User: The target is a type VI secretion system protein from Pseudomonadota: MAFPFFFRREAARRTAVKRVVAAMVCASLAACASLPARKETADLIVKIKVSEGANPDEHQRPAPVMVRLYELKSAGAFENADFFTLQSDSRKVLGDDAIATDEFVMRPGDTRDIHRRADSAGTSVGVLVGYRELGKSVWRAVHKLRPAPEDAWYRAFTPRTKIKLNVDVGQQTVTITELE

The starting nanobody, numbered sequentially along its chain, is: QVQLQESGGGLVQAGGSLRLSCAASGGTFSTLDMAWFRQAPGKAREFAAGIDGRDGTTDYEDSVKGRFTISRDNAKNTMYLQMNSLKPEDTAVYYCAAYDDRSGWFSSSSDRYDYWGKGTQVTVSS

A model of the two together, with the target as the first chain:
């Protein structure tokens, strides 16, 4: 009957090793869970293309056009303001809604590539186009941004999300299209 | 106003490494958006890498991603381009360029850039 006690000591050693290994694995997992989470914000990649026929006068002659790009905290004020208020004093009407703003004069056929890392408060991209025939034009466009994924520790090891937007400045209509 | 001076160009064998420097003087370095453009013989000037002055966000042309690293040292008013795993097709004149970031948008379009260095030649032999 002496053999049962010998086998119990070997089984206890194997059990202790399994418990130590399990504890090391659990501690490693707990250490990973304690890593600081990274907020995920997208890279906004915007291509602006002005058509060859953009901004015609009454004689159908295309002309250079002002294009203004916004990242917006909220789209409401931008969507509801009139053109001249936005053009001349957009800070007064937009206030903190305008997170980032840039403006260009673009010729018919021009293309411009512009980007930024989206602000965590950003919800929309707005475009204002200074068409000379305002009453005949759709001079404003807004595109809602997809919500950022939740924060997680593993985001430090994954590529940042890209949101690719085409801004098409047509003859008298601007549109924003999200690409895959 | 802002003056840009490139250095660190030269001849290197394929698979080698090179670090370009761009020293800026005049203006406020921390508000500059900065980029490296390159022009190969017979080709248009193209964006290679850029760095946002405000938050340090970087951007790379697809052909250089993973091989090139842009960085900046605000204490030295200097931008760097670390170029690793160089290929013969990386042979070009490399230009440092900058503009004052008043907008919070970073542009990779060369017509946005107000300040340009004279360029430094990088030649990668096969």
């Amino acid at each position: 009957m002496a053999f049962p006690f010998f086998f119990r000591r070997e089984a206890a050693r194997r059990t202790a090793v399994k418990r130590v290994v399990a504890a090391m694995v659990c501690a490693s997992l707990a250490a990973c869970a304690s890593l600081p989470a990274r907020k995920e914000t997208a890279d906004l990649i915007v291509k602006i293309k002005v058509s060859e026929g953009a901004n015609p006068d009454e004689h159908q002659r295309p002309a250079p056009v002002m294009v203004r790009l916004y990242e917006l905290k909220s789209a409401g004020a931008f969507e509801n303001a009139d053109f001249f208020t936005l053009q001349s004093d957009s800070r007064k009407v937009l206030g903190d809604d305008a997170i980032a703003t840039d403006e260009f004069v673009m010729r018919p056929g021009d293309t411009r590539d512009i980007h930024r890392r989206a602000d965590s408060a950003g919800t929309s991209v707005g475009v204002l186009v200074g068409y000379r025939e305002l009453g005949k034009s759709v001079w404003r466009a807004v595109h809602k941004l997809r919500p950022a994924p939740e924060d997680a520790w593993y985001r430090a090891f994954t590529p940042r999300t890209k949101i690719k937007l085409n801004v098409d400045v047509g003859q008298q209509t601007v549109t924003i299209t999200e690409l895959e | 106003q802002v003056q840009l001076q490139e250095s660190g160009g030269g001849l290197v064998q394929a698979g080698g490494s090179l670090r370009l420097s761009c020293a800026a003087s005049g203006g406020t370095f921390s508000t500059l958006d900065m980029a490296w453009f390159r022009q190969a013989p017979g080709k248009a000037r193209e964006f290679a890498a850029g760095i946002d002055g405000r938050d340090g966000t970087t951007d790379y042309e697809d052909s250089v991603k993973g091989r090139f690293t842009i960085s900046r040292d605000n204490a030295k008013n200097t931008m760097y381009l670390q170029m690793n795993s160089l290929k013969p097709e990386d042979t070009a004149v490399y230009y440092c360029a900058a503009y004052d970031d008043r907008s919070g948008w970073f542009s990779s379009s060369s017509d946005r850039y107000d300040y340009w260095g004279k360029g430094t030649q990088v030649t990668v032999s096969s």

Model: All structures and binding outcomes here are computed by a model, and none is measured.

User: Could W to E at position 105 give the binder a tighter hold on the target?

Model: No, the predicted hold is far looser. W105, in the binder's CDR3, lies against target L44, V46, L69, E71, A100 to D102 and I114 to R116, and hydrogen bonds to the A100 backbone. With glutamate, no reliable complex emerges. A small, charged side chain probably cannot replace a broad ring on this partly hydrophobic patch, so W105 stays.

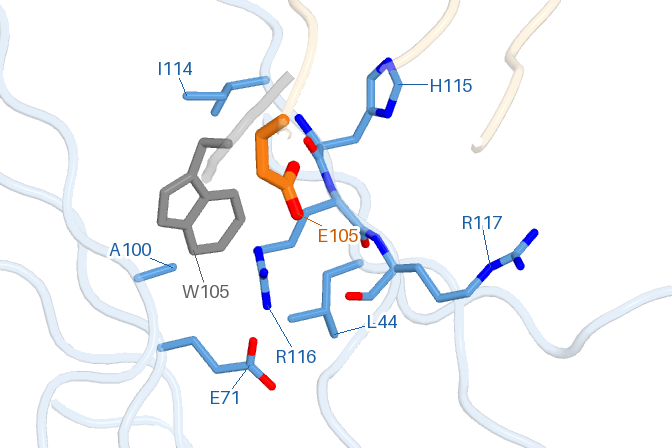
W to E at position 105 is overlaid on the earlier pose near target L44, E71 and I114, with the old side chain gray, the new one orange and target residues blue. The close-ups each come from a single predicted structure, whose polar contacts are dashed; the text follows the consensus of the predictions, so the two can differ.

User: State how S to G at position 103 alters the interaction with the target.

Model: The predicted interaction is greatly diminished. Binder S103, also in CDR3, pairs its backbone with target T101 and hydrogen bonds to D102. The glycine variant cannot be placed with confidence. Removing the side chain may both cost a contact and loosen the loop leading to W105, and the mutation is dropped.

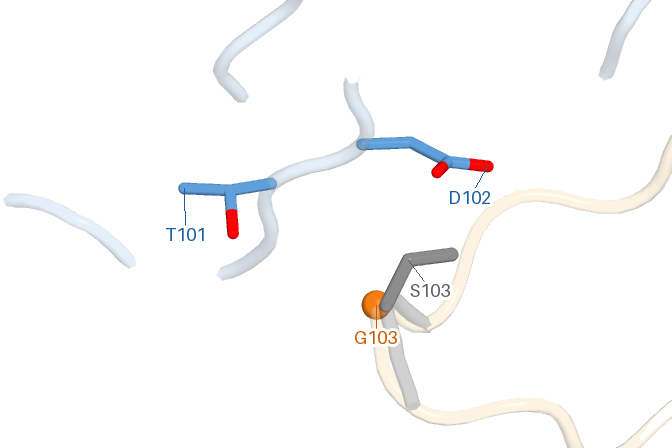
S to G at position 103 is shown with target T101 and D102.

User: How do S to V at position 103 and S to A at position 108 alter recognition of the target?

Model: Predicted recognition worsens sharply. The serines pair their backbones with target T101 and D113 respectively, and without them the model finds no convincing arrangement. Both mutations remove a hydroxyl, but either could be responsible, and neither is kept.

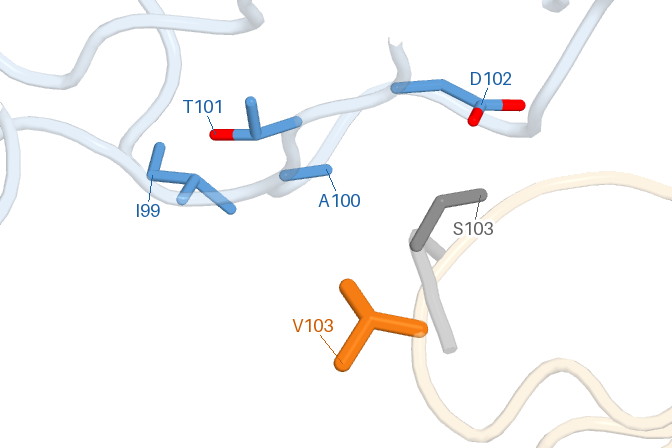
S to V at position 103 is overlaid on the earlier pose near target T101 and D102.

User: Is S to D at position 107 better, worse or the same compared with the working design?

Model: Far better, by prediction, and it becomes the working design. Binder S107 hydrogen bonds to the backbone of target D113. Aspartate instead rests against target R112 and I114 and forms a salt bridge with that arginine. The new charge pair plausibly outweighs both the proximity of acidic target D102 and the loss of binder S103's hydrogen bond to it.

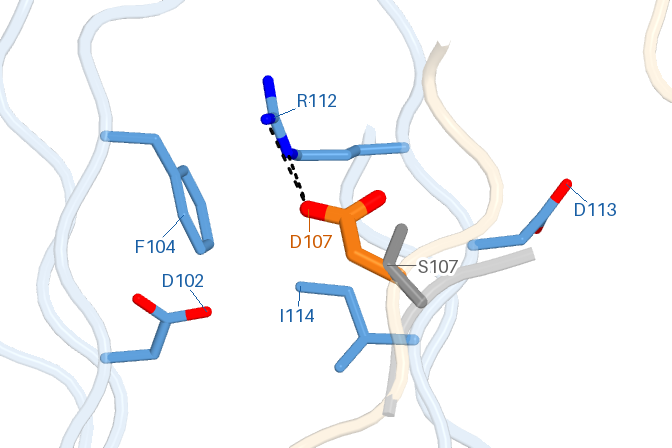
S to D at position 107 is shown with target D102, R112 and I114.

User: Verdict on F to N at position 106 with D to N at position 111?

Model: Strongly detrimental in the prediction, so both are discarded. Binder F106 lies against target H115 and pairs with its backbone, while binder D111 forms a salt bridge with target R112. The variant has no dependable pose. It gives up a ring and a charge together, so their separate costs are unknown.

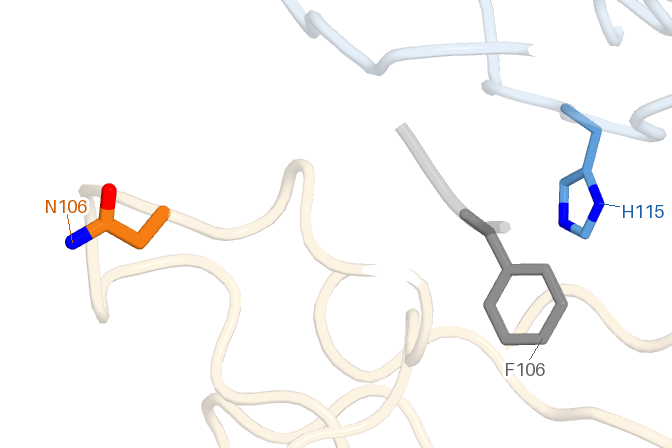
F to N at position 106 is overlaid on the earlier pose beside target H115.

User: Could T to I at position 57 tighten the hold?

Model: Yes, a tighter hold is predicted, and I57 is carried forward. In the binder's CDR2, T57 touches target H115 and hydrogen bonds to R117. Isoleucine gives up that bond but spreads across target D43, H115, R116 and R117, with a backbone hydrogen bond to H115. Nearby, binder D55 gains a salt bridge with target R117. The larger nonpolar side chain probably fits the ring and carbon stems of these polar residues more fully.

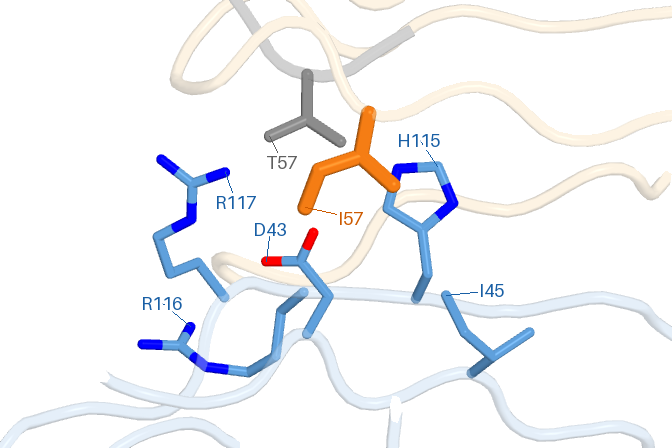
T to I at position 57 is shown with target D43, H115, R116 and R117.

User: State how I to V at position 57 and R to I at position 112 alter the interaction.

Model: It is expected to be much diminished, and the working design stands. Binder I57 covers target D43 and H115 to R117, and binder R112, in CDR3, forms a salt bridge with target D102. The variant yields no trustworthy complex. Losing that charge seems more drastic than trimming one carbon, though this round cannot separate them.

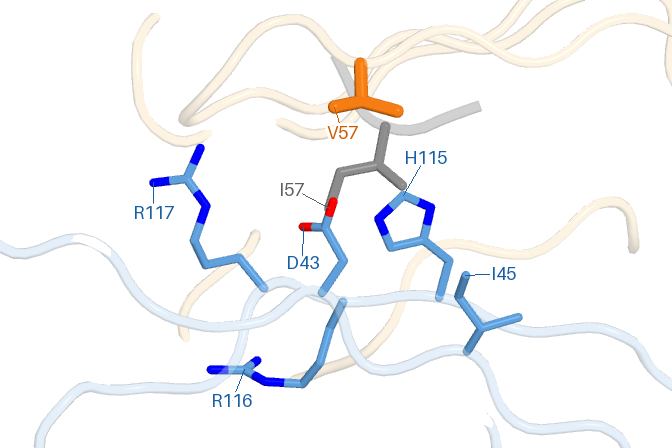
I to V at position 57 is shown with target D43, H115 and R117.

User: How do D to R at position 100 and S to T at position 103 alter recognition?

Model: Predicted recognition improves, and both join the working design. Binder position 100, in CDR3, has no lasting target contact before or after, and T103 touches target D102 as serine does. Elsewhere, binder D52 gains a hydrogen bond to target H115, and binder R112 gains one to the target E103 backbone. The effect may be indirect, through loop shape or overall charge, and neither mutation can take the credit alone.

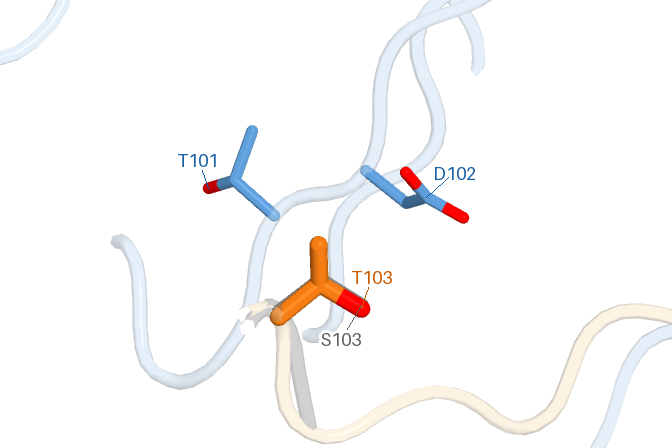
S to T at position 103 is shown with target T101 and D102.

User: Is D to N at position 33 with G to A at position 53 better, worse or the same?

Model: Better, according to the model, and both are kept. Neither binder position, in CDR1 and CDR2 respectively, touches the target consistently in either form. Binder R54 gains a hydrogen bond to the target R117 backbone, while binder D52 and I57 lose theirs to H115. These contacts do not clearly explain the gain.

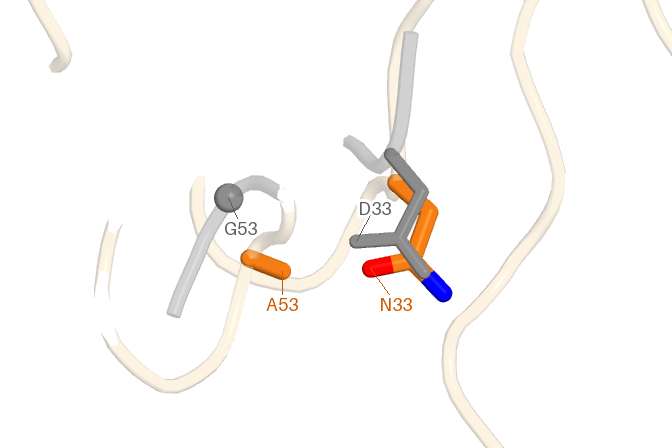
D to N at position 33 and G to A at position 53 are shown, with no target residue close enough to draw.

User: Verdict on S to R at position 108 with R to Y at position 112?

Model: Predicted to be very detrimental, so neither is adopted. Binder R108 retains serine's backbone pairing with target D113 but loses a further hydrogen bond there. Binder Y112 hydrogen bonds to target D102 and the E103 backbone and touches target F104 and R112, yet the salt bridge to D102 is gone. Binder W105 also loses its bond to target A100. The added contacts apparently cannot make up for these losses.

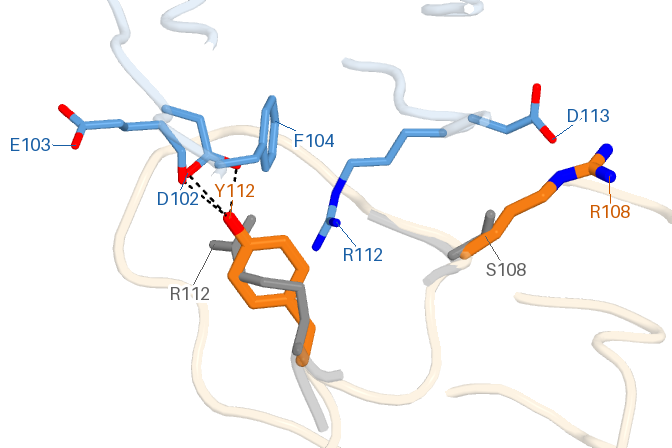
S to R at position 108 and R to Y at position 112 are shown with target D102, F104 and D113.

User: Could D to N at position 55 give a tighter hold?

Model: No, the predicted hold stays similar, and the working design keeps D55. By now this CDR2 aspartate simply rests against target R117 without a salt bridge, and asparagine does likewise. That suggests its charge matters little here.

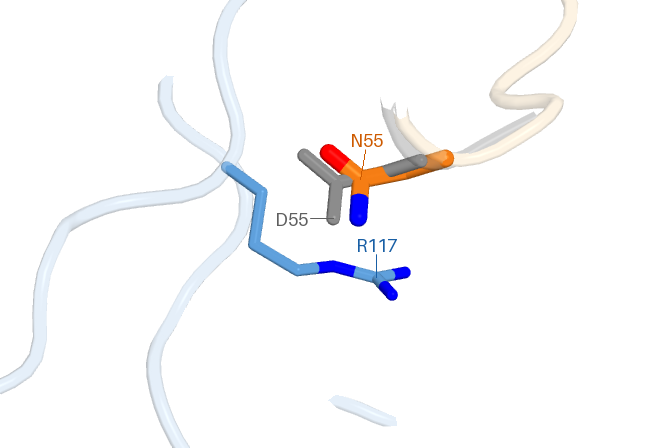
D to N at position 55 is shown with target R117.

User: State how S to D at position 109 and R to A at position 112 alter the interaction.

Model: The modelled interaction is heavily diminished, and both are set aside. Binder S109 touches target R112, and aspartate adds a salt bridge to it. Binder A112, however, only grazes that residue and loses the bridge to target D102. Binder D107 and D111 already pair with the target's arginine, so another acid may add little while D102 loses its partner.

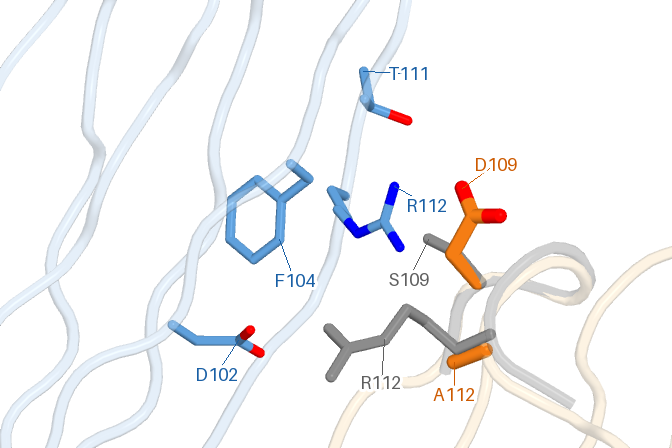
S to D at position 109 and R to A at position 112 are shown with target D102 and R112.

User: How do D to N at position 52 and D to V at position 107 alter recognition?

Model: Recognition worsens greatly in the model, so both aspartates stay. In CDR2, binder D52 touches target H115, whereas asparagine makes no steady contact. Binder V107 lies against target F104 and I114 but gives up the salt bridge with target R112. That loss is a likely contributor, given the earlier gain from D107 alone.

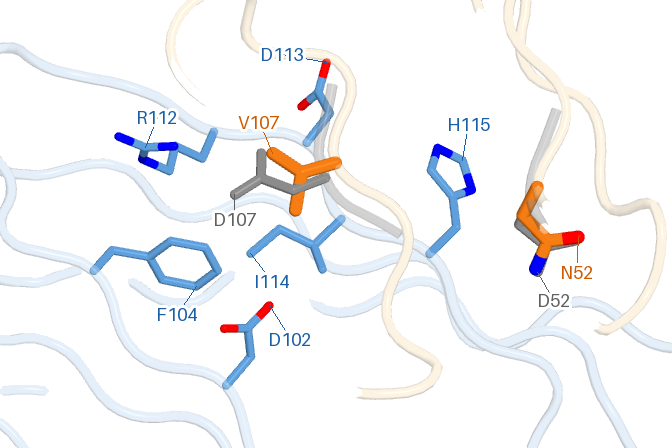
D to N at position 52 and D to V at position 107 are shown with target F104, R112, I114 and H115.

User: Is R to N at position 112 better, worse or the same as the working design?

Model: Far worse, as predicted, so arginine remains. Binder R112 bridges to target D102 despite sitting near the target's own R112, and with asparagine no credible pose appears. This round isolates the position. Together with the isoleucine, tyrosine and alanine variants, it suggests that a long, positive side chain is needed.

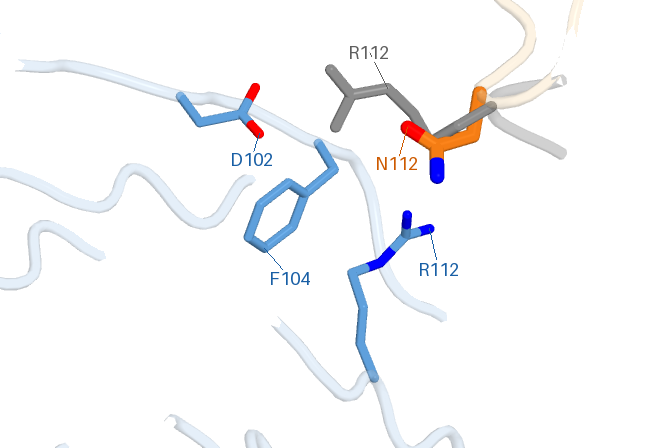
R to N at position 112 is overlaid on the earlier pose near target D102, F104 and R112.

User: Verdict on I to W at position 57 with F to L at position 106?

Model: Highly detrimental by prediction, and neither is retained. Binder W57 keeps isoleucine's contacts with target D43, H115 and R117 and adds a hydrogen bond to D43. Binder L106 keeps the backbone pairing with H115 but loses phenylalanine's packing against it, and binder W105 loses contact with target E71 and its bond to A100. Either the missing ring or the added bulk could be disturbing the fit.

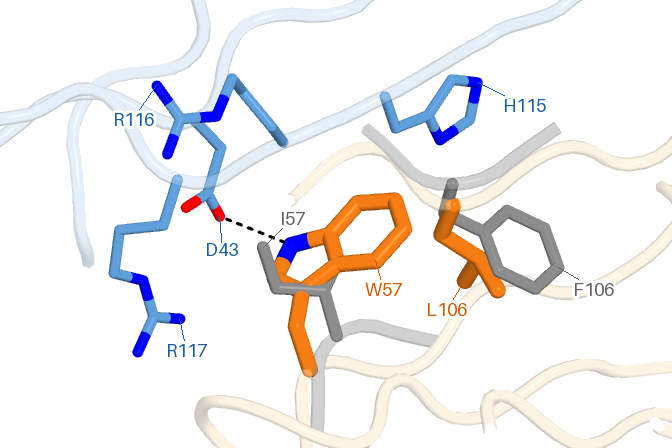
I to W at position 57 and F to L at position 106 are shown with target D43, H115 and R117.

User: Could D to G at position 107 with D to L at position 111 tighten the hold?

Model: No, a much looser hold is expected, and the working design is unchanged. Both binder aspartates form salt bridges with target R112. G107 merely brushes target D113 and I114, and L111 hardly reaches the arginine. Leaving that charge without either partner probably explains the drop.

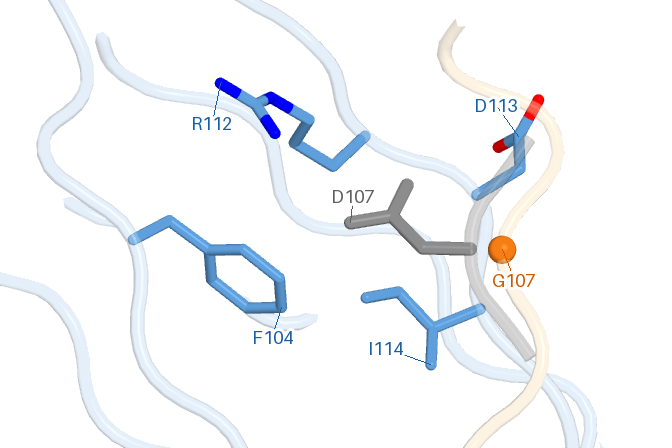
D to G at position 107 is shown with target R112, D113 and I114.

User: Which design is best overall, and what does this target want from a binder?

Model: The best is the working design from round nine: QVQLQESGGGLVQAGGSLRLSCAASGGTFSTLNMAWFRQAPGKAREFAAGIDARDGITDYEDSVKGRFTISRDNAKNTMYLQMNSLKPEDTAVYYCAAYRDRTGWFDSSSDRYDYWGKGTQVTVSS

It carries N33, A53, I57, R100, T103 and D107, has a confidently modelled interface, and is predicted to bind far better than the start.

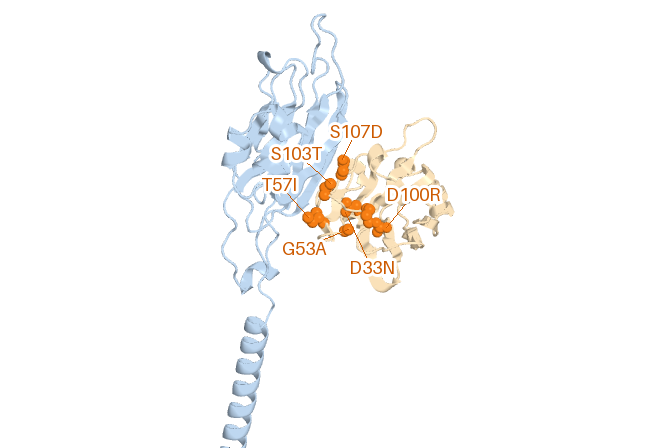
The final complex is shown with the target pale blue, the binder pale orange and the side chains that differ from the start as orange spheres.

The predictions favor a CDR3 lying along the target's strands, with binder 106 and 108 pairing their backbones with target H115 and D113. Binder 105 wants a large aromatic, tryptophan, against target L69, I114 and their neighbours. Charges should be complementary, with aspartate at binder 107 facing target R112 and arginine at binder 112 facing target D102. Binder 57 favors isoleucine over threonine beside target H115 and R117, and 103 suits serine or threonine. F106 and D111 look worth keeping, though they change only in paired mutations.

The predictions argue against an acid at binder 105, glycine at 103, and trading the salt bridges at 107 or 112 for uncharged contacts.